# Minibinder mutations against a Streptococcus ATPase

The target is an ATPase from Streptococcus, possibly a single domain of it.

Target sequence: MQRLEKYYPVDLGLRHLLLPDHKEDIGHILENMVYLELRRRYSQVYVGNLDKYEVDFVVVTDLGHYAYYQVSETTLAPETLERELRPLEAIKDQFPKYLLTMDTIQPTANYNGIEKKNIIDWLLEK

Starting binder sequence: NNNSLSESEEERIQRLRLKNLRKQLKELVKKYEDMIENDGDLSDEDIAELEEKIAHARFFISRIDEKLQ

Predicted starting complex, target first:
């Protein structure tokens, strides 16, 4: 059974609903920017189902290989870090898993194979 | 030189994304400032939370400005 059945490749209507004027915040702004950049880098990008602790994005990197992305404004608070890592930790394959934040203190880290990166540095990568 | 346009275009797209992120963060700051100034029903805790979000967004804006220099 394919895991990607839980992720929807096109969701233009829901993306507009996720950004109502009354609920926009830094996290949603960051997620939208990451989505657009992932779409530039990869032909297949899937958006996670928020109701099931799914990661924010799944991309197909090459030949059926995947990478997983979770986006947060910050993970310096321990309970926030735990919450943001949980969806990535639930994925048991060996494909790359990334936590992207705006943190400038501890901008990089590795949590049992999950790689934390700063979003601006990630955006500017070659 | 026209032969290097693809690398230049990637750099342009990356800079455009940073500029757009900065614009959205500035709009969010203005929205929060308007709420603090105009919503008389906000508690002290609500105001403090909004001010923390403003400070965080302004810090991000300053980091983006540094990269765009």
């Amino acid at each position: 059974m394919q895991r990607l059945e839980k992720y929807y490749p096109v969701d233009l209507g829901l993306r507009h609903l996720l950004l109502p004027d009354h609920k926009e915040d830094i996290g949603h702004i960051l997620e939208n920017m990451v989505y657009l950049e992932l779409r530039r880098r990869y032909s297949q990008v899937y958006v996670g189902n928020l109701d099931k602790y799914e990661v924010d994005f799944v991309v197909v990197t090459d030949l059926g290989h995947y990478a997983y992305y979770q986006v947060s404004e910050t993970t310096l608070a321990p309970e926030t870090l735990e919450r943001e890592l949980r969806p990535l930790e639930a994925i048991k394959d060996q494909f790359p898993k990334y936590l992207l934040t705006m943190d400038t203190i501890q901008p990089t880290a590795n949590y049992n194979g999950i790689e934390k990166k700063n979003i601006i540095d990630w955006l500017l990568e070659k | 030189n026209n032969n290097s346009l693809s690398e230049s275009e990637e750099e342009r797209i990356q800079r455009l994304r940073l500029k757009n992120l900065r614009k959205q963060l500035k709009e969010l700051v203005k929205k929060y400032e308007d709420m603090i100034e105009n919503d008389g029903d906000l508690s002290d805790e609500d105001i403090a939370e909004l001010e923390e979000k403003i400070a965080h967004a302004r810090f991000f804006i300053s980091r983006i400005d540094e990269k765009l220099q």

All structures and binding effects described here are computed predictions, not measurements.

## 1. I13V

The I13V mutation is predicted to be harmless, and the starting design remains the running best. In the binder's first helix, Val13 rests against target Arg40 as Ile13 does, so the extra carbon of isoleucine appears dispensable.

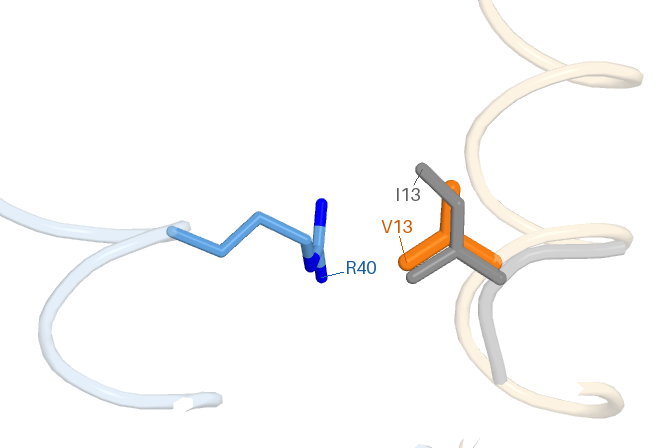
I13V beside target Arg40, with the old side chain in gray, the new one in orange and target residues in blue. Each close-up shows one of several predicted models, with close polar atoms joined by dashes; the text goes by what most predictions agree on, which may be fewer bonds.

## 2. K31G

K31G is predicted to weaken binding and is not kept. Lys31, in the binder's first helix, only grazes target His22, and glycine makes no stable contact. So small a loss hardly explains the result; glycine's tendency to destabilize helices may matter more.

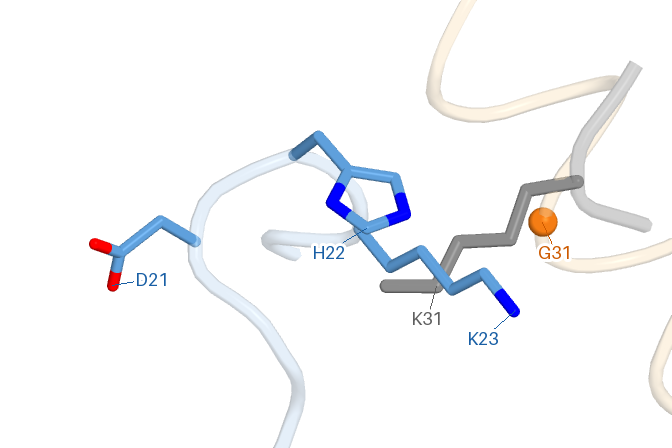
K31G with target Asp21, His22 and Lys23.

## 3. L28G

Computed binding goes down sharply with L28G. Leu28, also in the first helix, lies against target Asp25, Ile26 and Ile29. Without its side chain the binder docks differently, leaving Gly28 faintly touching target Leu124. The leucine probably anchors the helix on this largely hydrophobic patch.

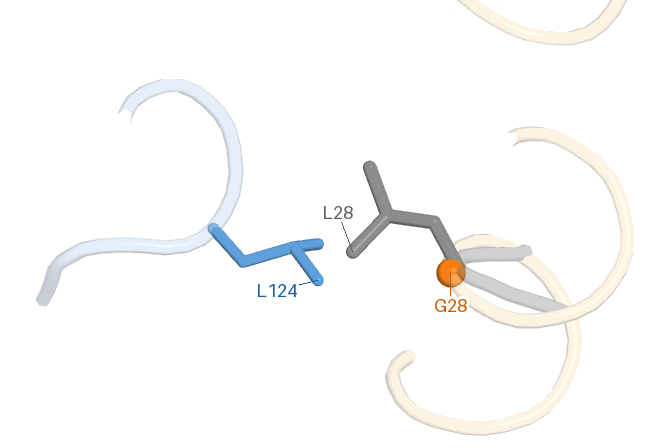
L28G near target Leu124, with the old binder laid onto the new pose.

## 4. L21M and L28I

The mutant carrying L21M and L28I is expected to be a far weaker binder. In the running best, Leu21 meets target Leu30, and Leu28 meets target Asp25, Ile26 and Ile29. The mutant cannot be placed reliably on the target, so its contacts are unknown. Both replacements are hydrophobic, which suggests that shape matters, but this pair cannot show which is responsible.

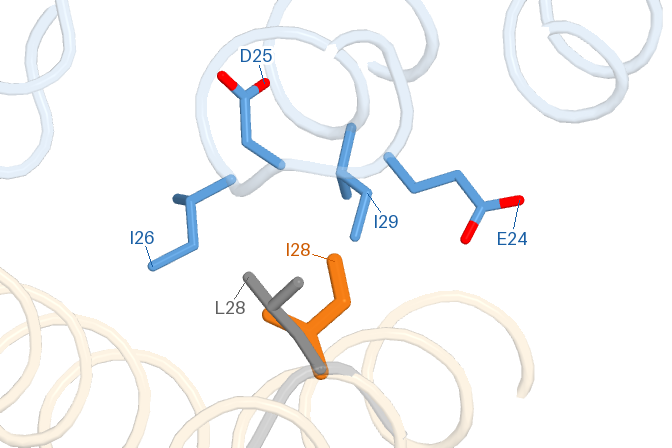
L28I with target Glu24, Asp25, Ile26 and Ile29.

## 5. L28K

L28K is inferior by the score. Lysine still reaches target Ile26 and forms a salt bridge with target Glu24, but gives up the leucine's packing on target Asp25 and Ile29. An exposed charge pair seems a poor substitute for a well-fitted hydrophobic side chain.

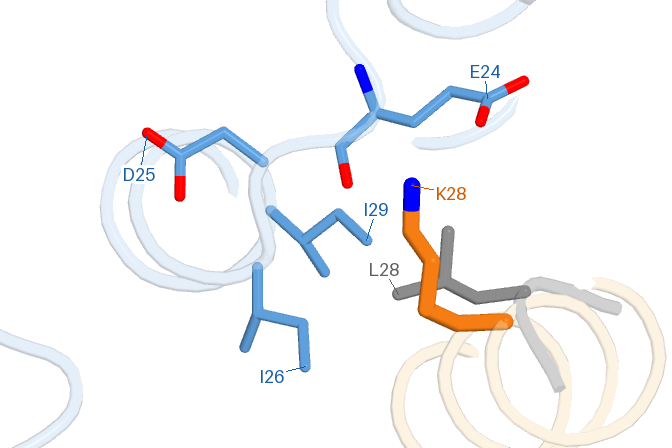
L28K with target Glu24, Asp25, Ile26 and Ile29.

## 6. R17Y

R17Y is predicted to weaken binding greatly. Arg17, in the binder's first helix, packs against target Leu36, Glu37 and Leu123, hydrogen-bonds to the Leu36 backbone and forms a salt bridge with Glu37, despite the like charge of target Arg40 nearby. Tyrosine lies against Leu36, Glu37 and Arg40 without either polar bond, and binder Leu18 also leaves target Leu123. A rigid, neutral ring may be ill suited to a site that accommodates a long, flexible, charged chain.

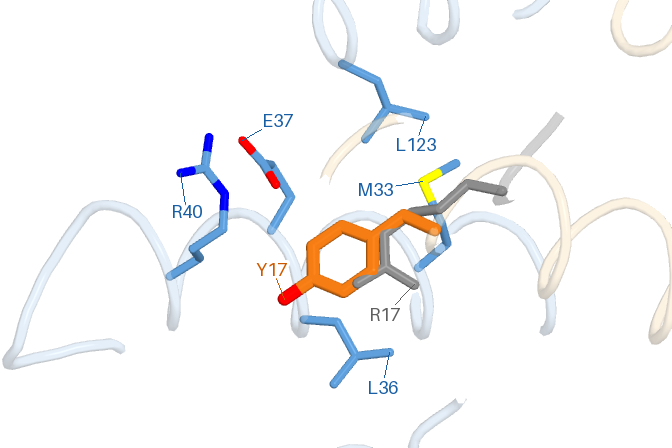
R17Y with target Met33, Leu36, Glu37, Arg40 and Leu123.

## 7. N20L

N20L is predicted to strengthen binding and gives a new running best. Asn20 has no lasting contact, whereas leucine at this first-helix position packs against target Met33. Binder Leu21 now meets Met33 too, and binder Leu25 reaches target Ile29. Binder Gln14 shifts a backbone hydrogen bond from target Leu123 to Leu124, while binder Arg17 stops packing on target Glu37 and Leu123. Covering the nonpolar methionine is the likely source of the gain.

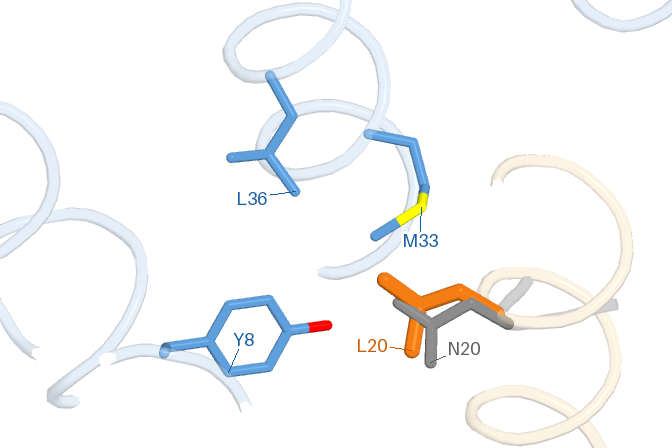
N20L with target Tyr8, Met33 and Leu36.

## 8. K53S and I64V

Together, K53S and I64V are superior by the score, and both are carried forward. They lie in the binder's second helix. Ser53 brushes target Ile26 as lightly as Lys53 does, and Val64 retains the packing of Ile64 on target Ile120. These contacts do not explain the improvement, and neither mutation can be credited alone.

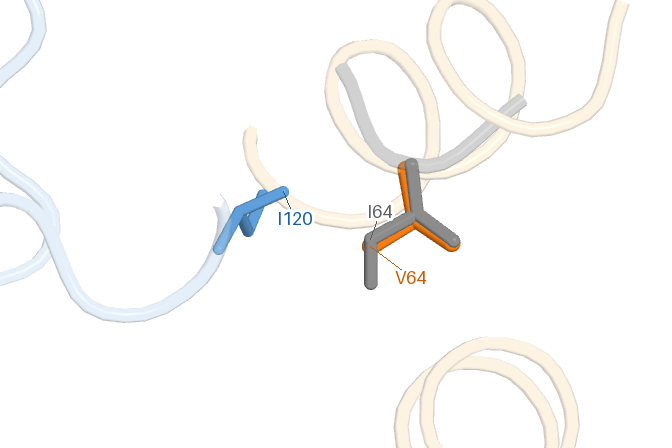
I64V beside target Ile120.

## 9. H56Q and R63Q

Computed binding is about unchanged with H56Q and R63Q, and neither is kept. In the binder's second helix, Gln56 trades the histidine's hydrogen bond to target Glu73 for packing on target Ile26. Gln63 keeps the arginine's contact with target Thr104, reaches target Ile120, and hydrogen-bonds to target Asn118 and the Met102 backbone. Binder Phe59 loses Thr104, however, and the gains and losses may cancel.

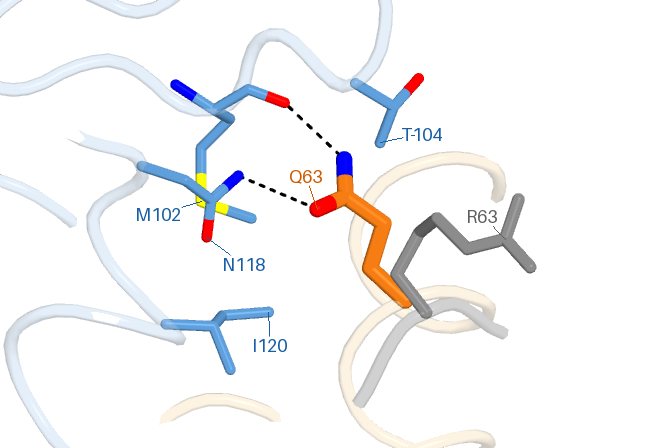
R63Q with target Met102, Thr104, Asn118 and Ile120.

## 10. A57V and F60R

Combining A57V and F60R is predicted to be very harmful. Phe60, in the binder's second helix, covers target Ile26, Glu73 and Met102. Arginine stays against Met102, bonds to its backbone and forms a salt bridge with Glu73, but leaves Ile26. Val57 packs on that isoleucine, which alanine only skims, and binder Phe59 loses target Thr104. Removal of the aromatic ring is a plausible cause, although crowding by the valine cannot be excluded.

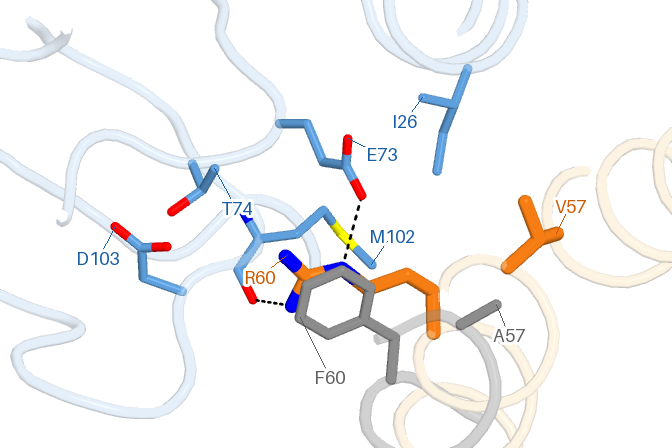
F60R and A57V with target Ile26, Glu73, Thr74, Met102 and Asp103.

## 11. D46E

D46E is predicted to be harmless, leaving the running best as it is. Neither acidic side chain engages the target from this second-helix position, consistent with a conservative swap away from the interface.

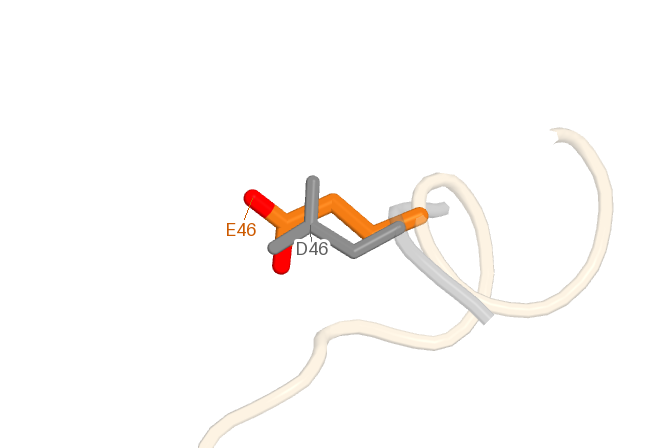
D46E, with no target residue close enough to be drawn.

## 12. L21M

L21M alone is about equal by the score and is not adopted. Methionine preserves the leucine's packing on target Met33 and extends to target Met102, while binder Val64 loses target Ile120. This tolerance points to the β-branched L28I as the problem in mutant 4, though the surrounding sequence has since changed.

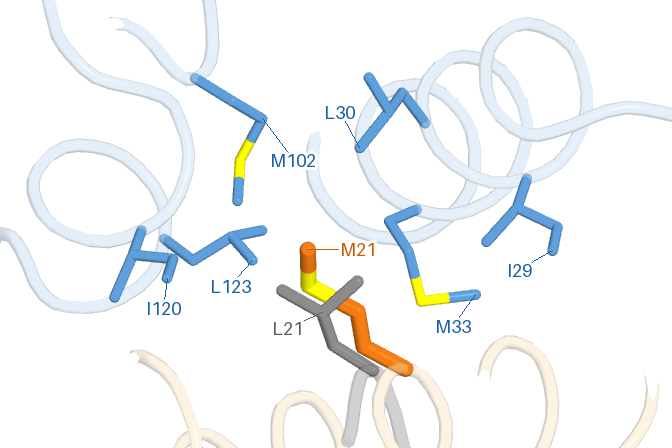
L21M with target Ile29, Leu30, Met33, Met102, Ile120 and Leu123.

## 13. L18Q

Computed binding hardly moves with L18Q, and the running best stands. Leu18, in the binder's first helix, rests on target Leu124, whereas the polar glutamine finds no consistent partner. The binder also docks differently, so the tie does not show that leucine is dispensable in the original arrangement.

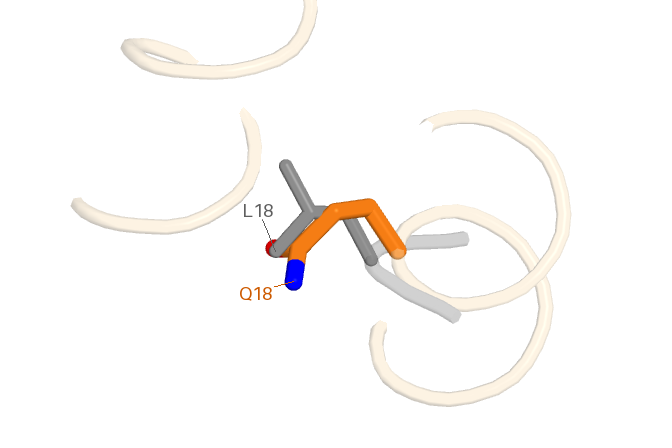
L18Q, with the old binder laid onto the new pose and no target residue close enough to be drawn.

## 14. E10L

The E10L mutant is expected to be a stronger binder and becomes the running best. Glu10, early in the binder's first helix, makes only glancing contact with target Arg40, Glu125 and Lys126. Leucine packs against Lys126, probably along the hydrocarbon part of its side chain, and removing a negative charge near Glu125 may also help. The gain comes even though binder Val64 loses target Ile120.

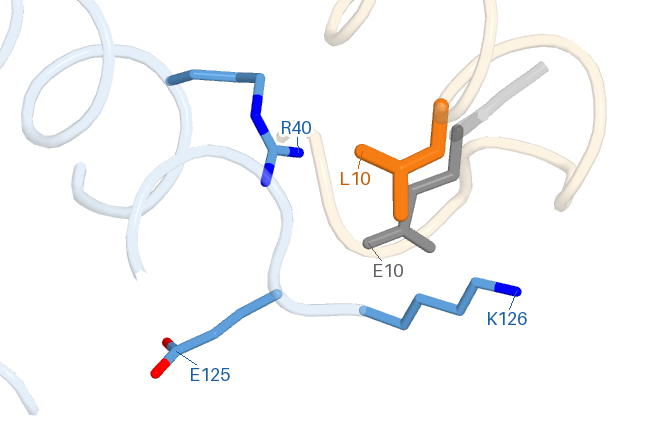
E10L with target Arg40, Glu125 and Lys126.

## 15. R17I

R17I sends computed binding down steeply. In the running best, Arg17 lies along target Met33 and Leu36, but the mutant has no dependable docking arrangement. Since tyrosine also fares badly, hydrophobic bulk seems insufficient here. Arginine's reach, flexibility or charge may be needed, even though it no longer forms a salt bridge with target Glu37.

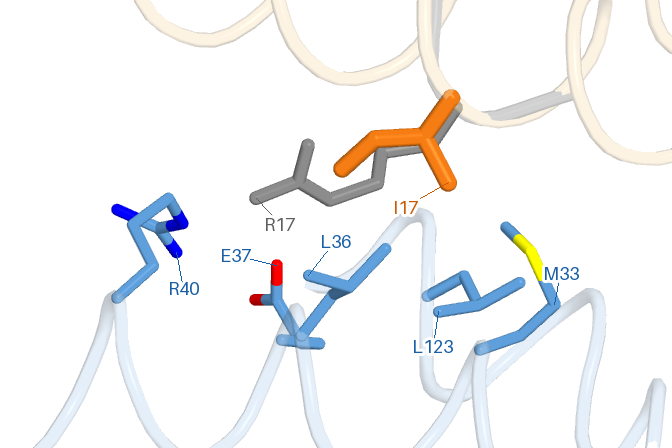
R17I with target Met33, Leu36, Glu37, Arg40 and Leu123, the mutant being laid onto the earlier design's pose.

## 16. Q14Y and L25H

Q14Y and L25H together are far inferior by the score. In the binder's first helix, Gln14 packs on target Leu124 and hydrogen-bonds to the backbone of Leu124 and Glu125, while Leu25 meets target Ile29. The mutant's placement is too uncertain to assign contacts. Tyrosine may be unable to reproduce the amide's bonds, and histidine may be too polar for Ile29; either could account for the loss.

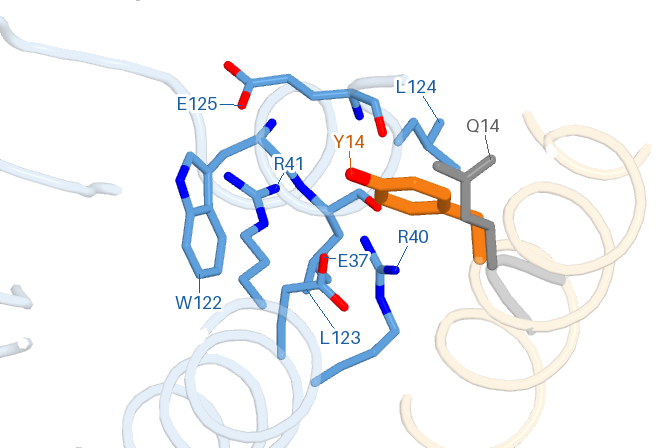
Q14Y with target Glu37, Arg40, Arg41 and Trp122 through Glu125, the mutant being laid onto the earlier design's pose.

## 17. F60Y

F60Y is predicted to leave binding much as it is and is not carried forward. Tyrosine keeps the ring against target Ile26, Glu73 and Met102 and adds a hydrogen bond to Glu73. The ring appears to do the useful work, with the new bond perhaps only repaying the cost of taking the hydroxyl out of water.

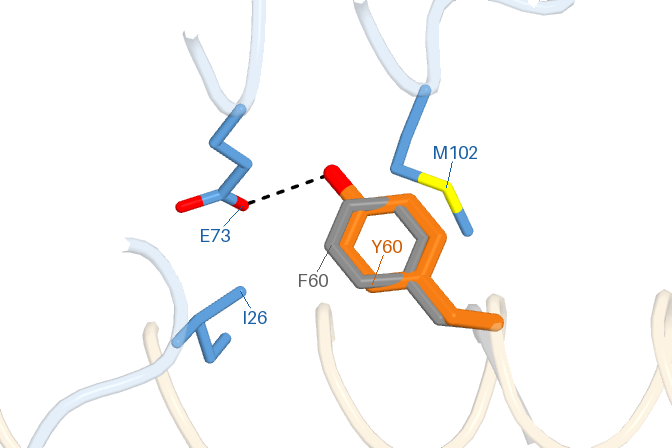
F60Y with target Ile26, Glu73 and Met102.

## 18. A57D

A57D is predicted to be harmful. Ala57 lightly touches target Ile26, whereas aspartate packs against and hydrogen-bonds to target His22. Binder Lys31 gains a salt bridge with target Asp25, and binder Tyr32 reaches target Pro20 and His22. However, binder Leu25 leaves target Ile29 and binder Leu28 leaves Ile26. The larger, charged side chain seems to displace hydrophobic packing worth more than the new contacts.

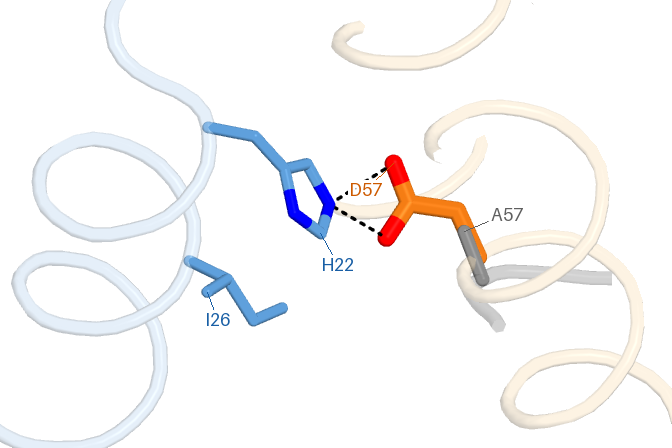
A57D with target His22 and Ile26.

## 19. E7Q and L25G

With E7Q and L25G, the design is expected to be a weaker binder, and both are discarded. Gln7 cannot sustain the glutamate's salt bridge with target Lys126, and Gly25 loses nearly all the leucine's contact with target Ile29. Binder Phe59 and Phe60 also lose target Thr104 and Glu73, respectively. Gains elsewhere, including binder Leu18 on target Ile120, apparently do not compensate. The two mutations' effects cannot be separated.

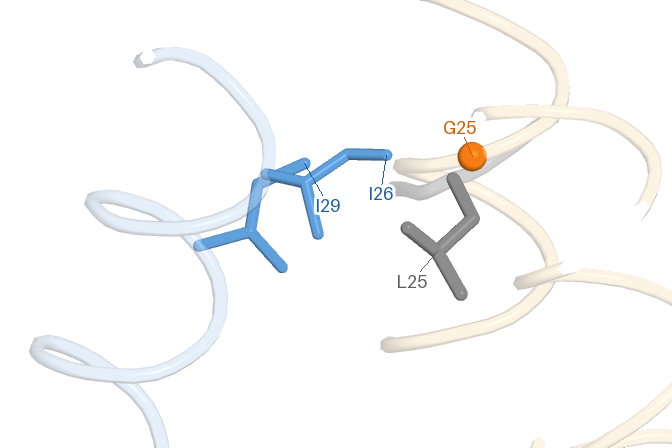
L25G with target Ile26 and Ile29.

## What the predictions favor

The best design overall is mutant 14, which carries E10L, N20L, K53S and I64V. It has a confidently modelled interface and is predicted to bind far more strongly than the starting design.

Final binder sequence: NNNSLSESELERIQRLRLKLLRKQLKELVKKYEDMIENDGDLSDEDIAELEESIAHARFFISRVDEKLQ

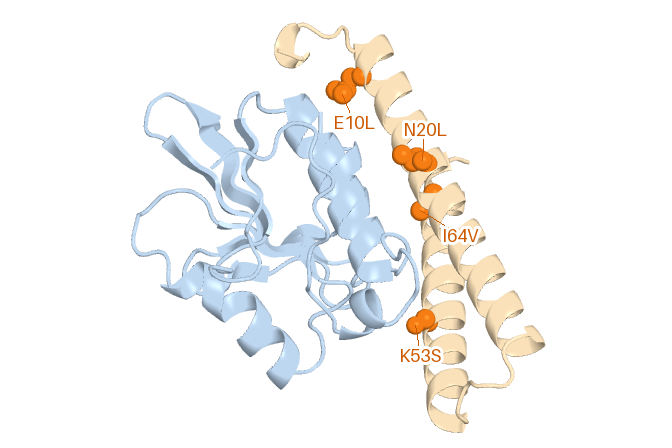
The whole final complex, with the target in pale blue, the binder in pale orange and side chains that differ from the start as orange spheres.

The predictions favor a hydrophobic face on the binder's first helix. Leu28 covers target Ile26 and Ile29, supported by Leu25, while Leu20 and either leucine or methionine at position 21 cover target Met33. Arginine is preferred at position 17, along target Met33 and Leu36. At the target's C-terminus, binder Leu10 packs on Lys126, Glu7 and Glu11 form salt bridges with it, and Gln14 bonds to the neighboring backbone. Of these last positions, only 10 is tested alone.

On the second helix, the predictions favor phenylalanine or tyrosine at position 60, against target Ile26, Glu73 and Met102, with a small alanine at 57. Binder Lys67 meets target Ile120, Asp121 and Leu124, although its contribution is untested.

The changes to avoid are glycine at binder positions 28 and 31, lysine and probably isoleucine at 28, tyrosine or isoleucine at 17, and aspartate at 57. More generally, new hydrogen bonds and salt bridges do not raise predicted affinity for this target when they displace hydrophobic packing on Ile26 and Ile29.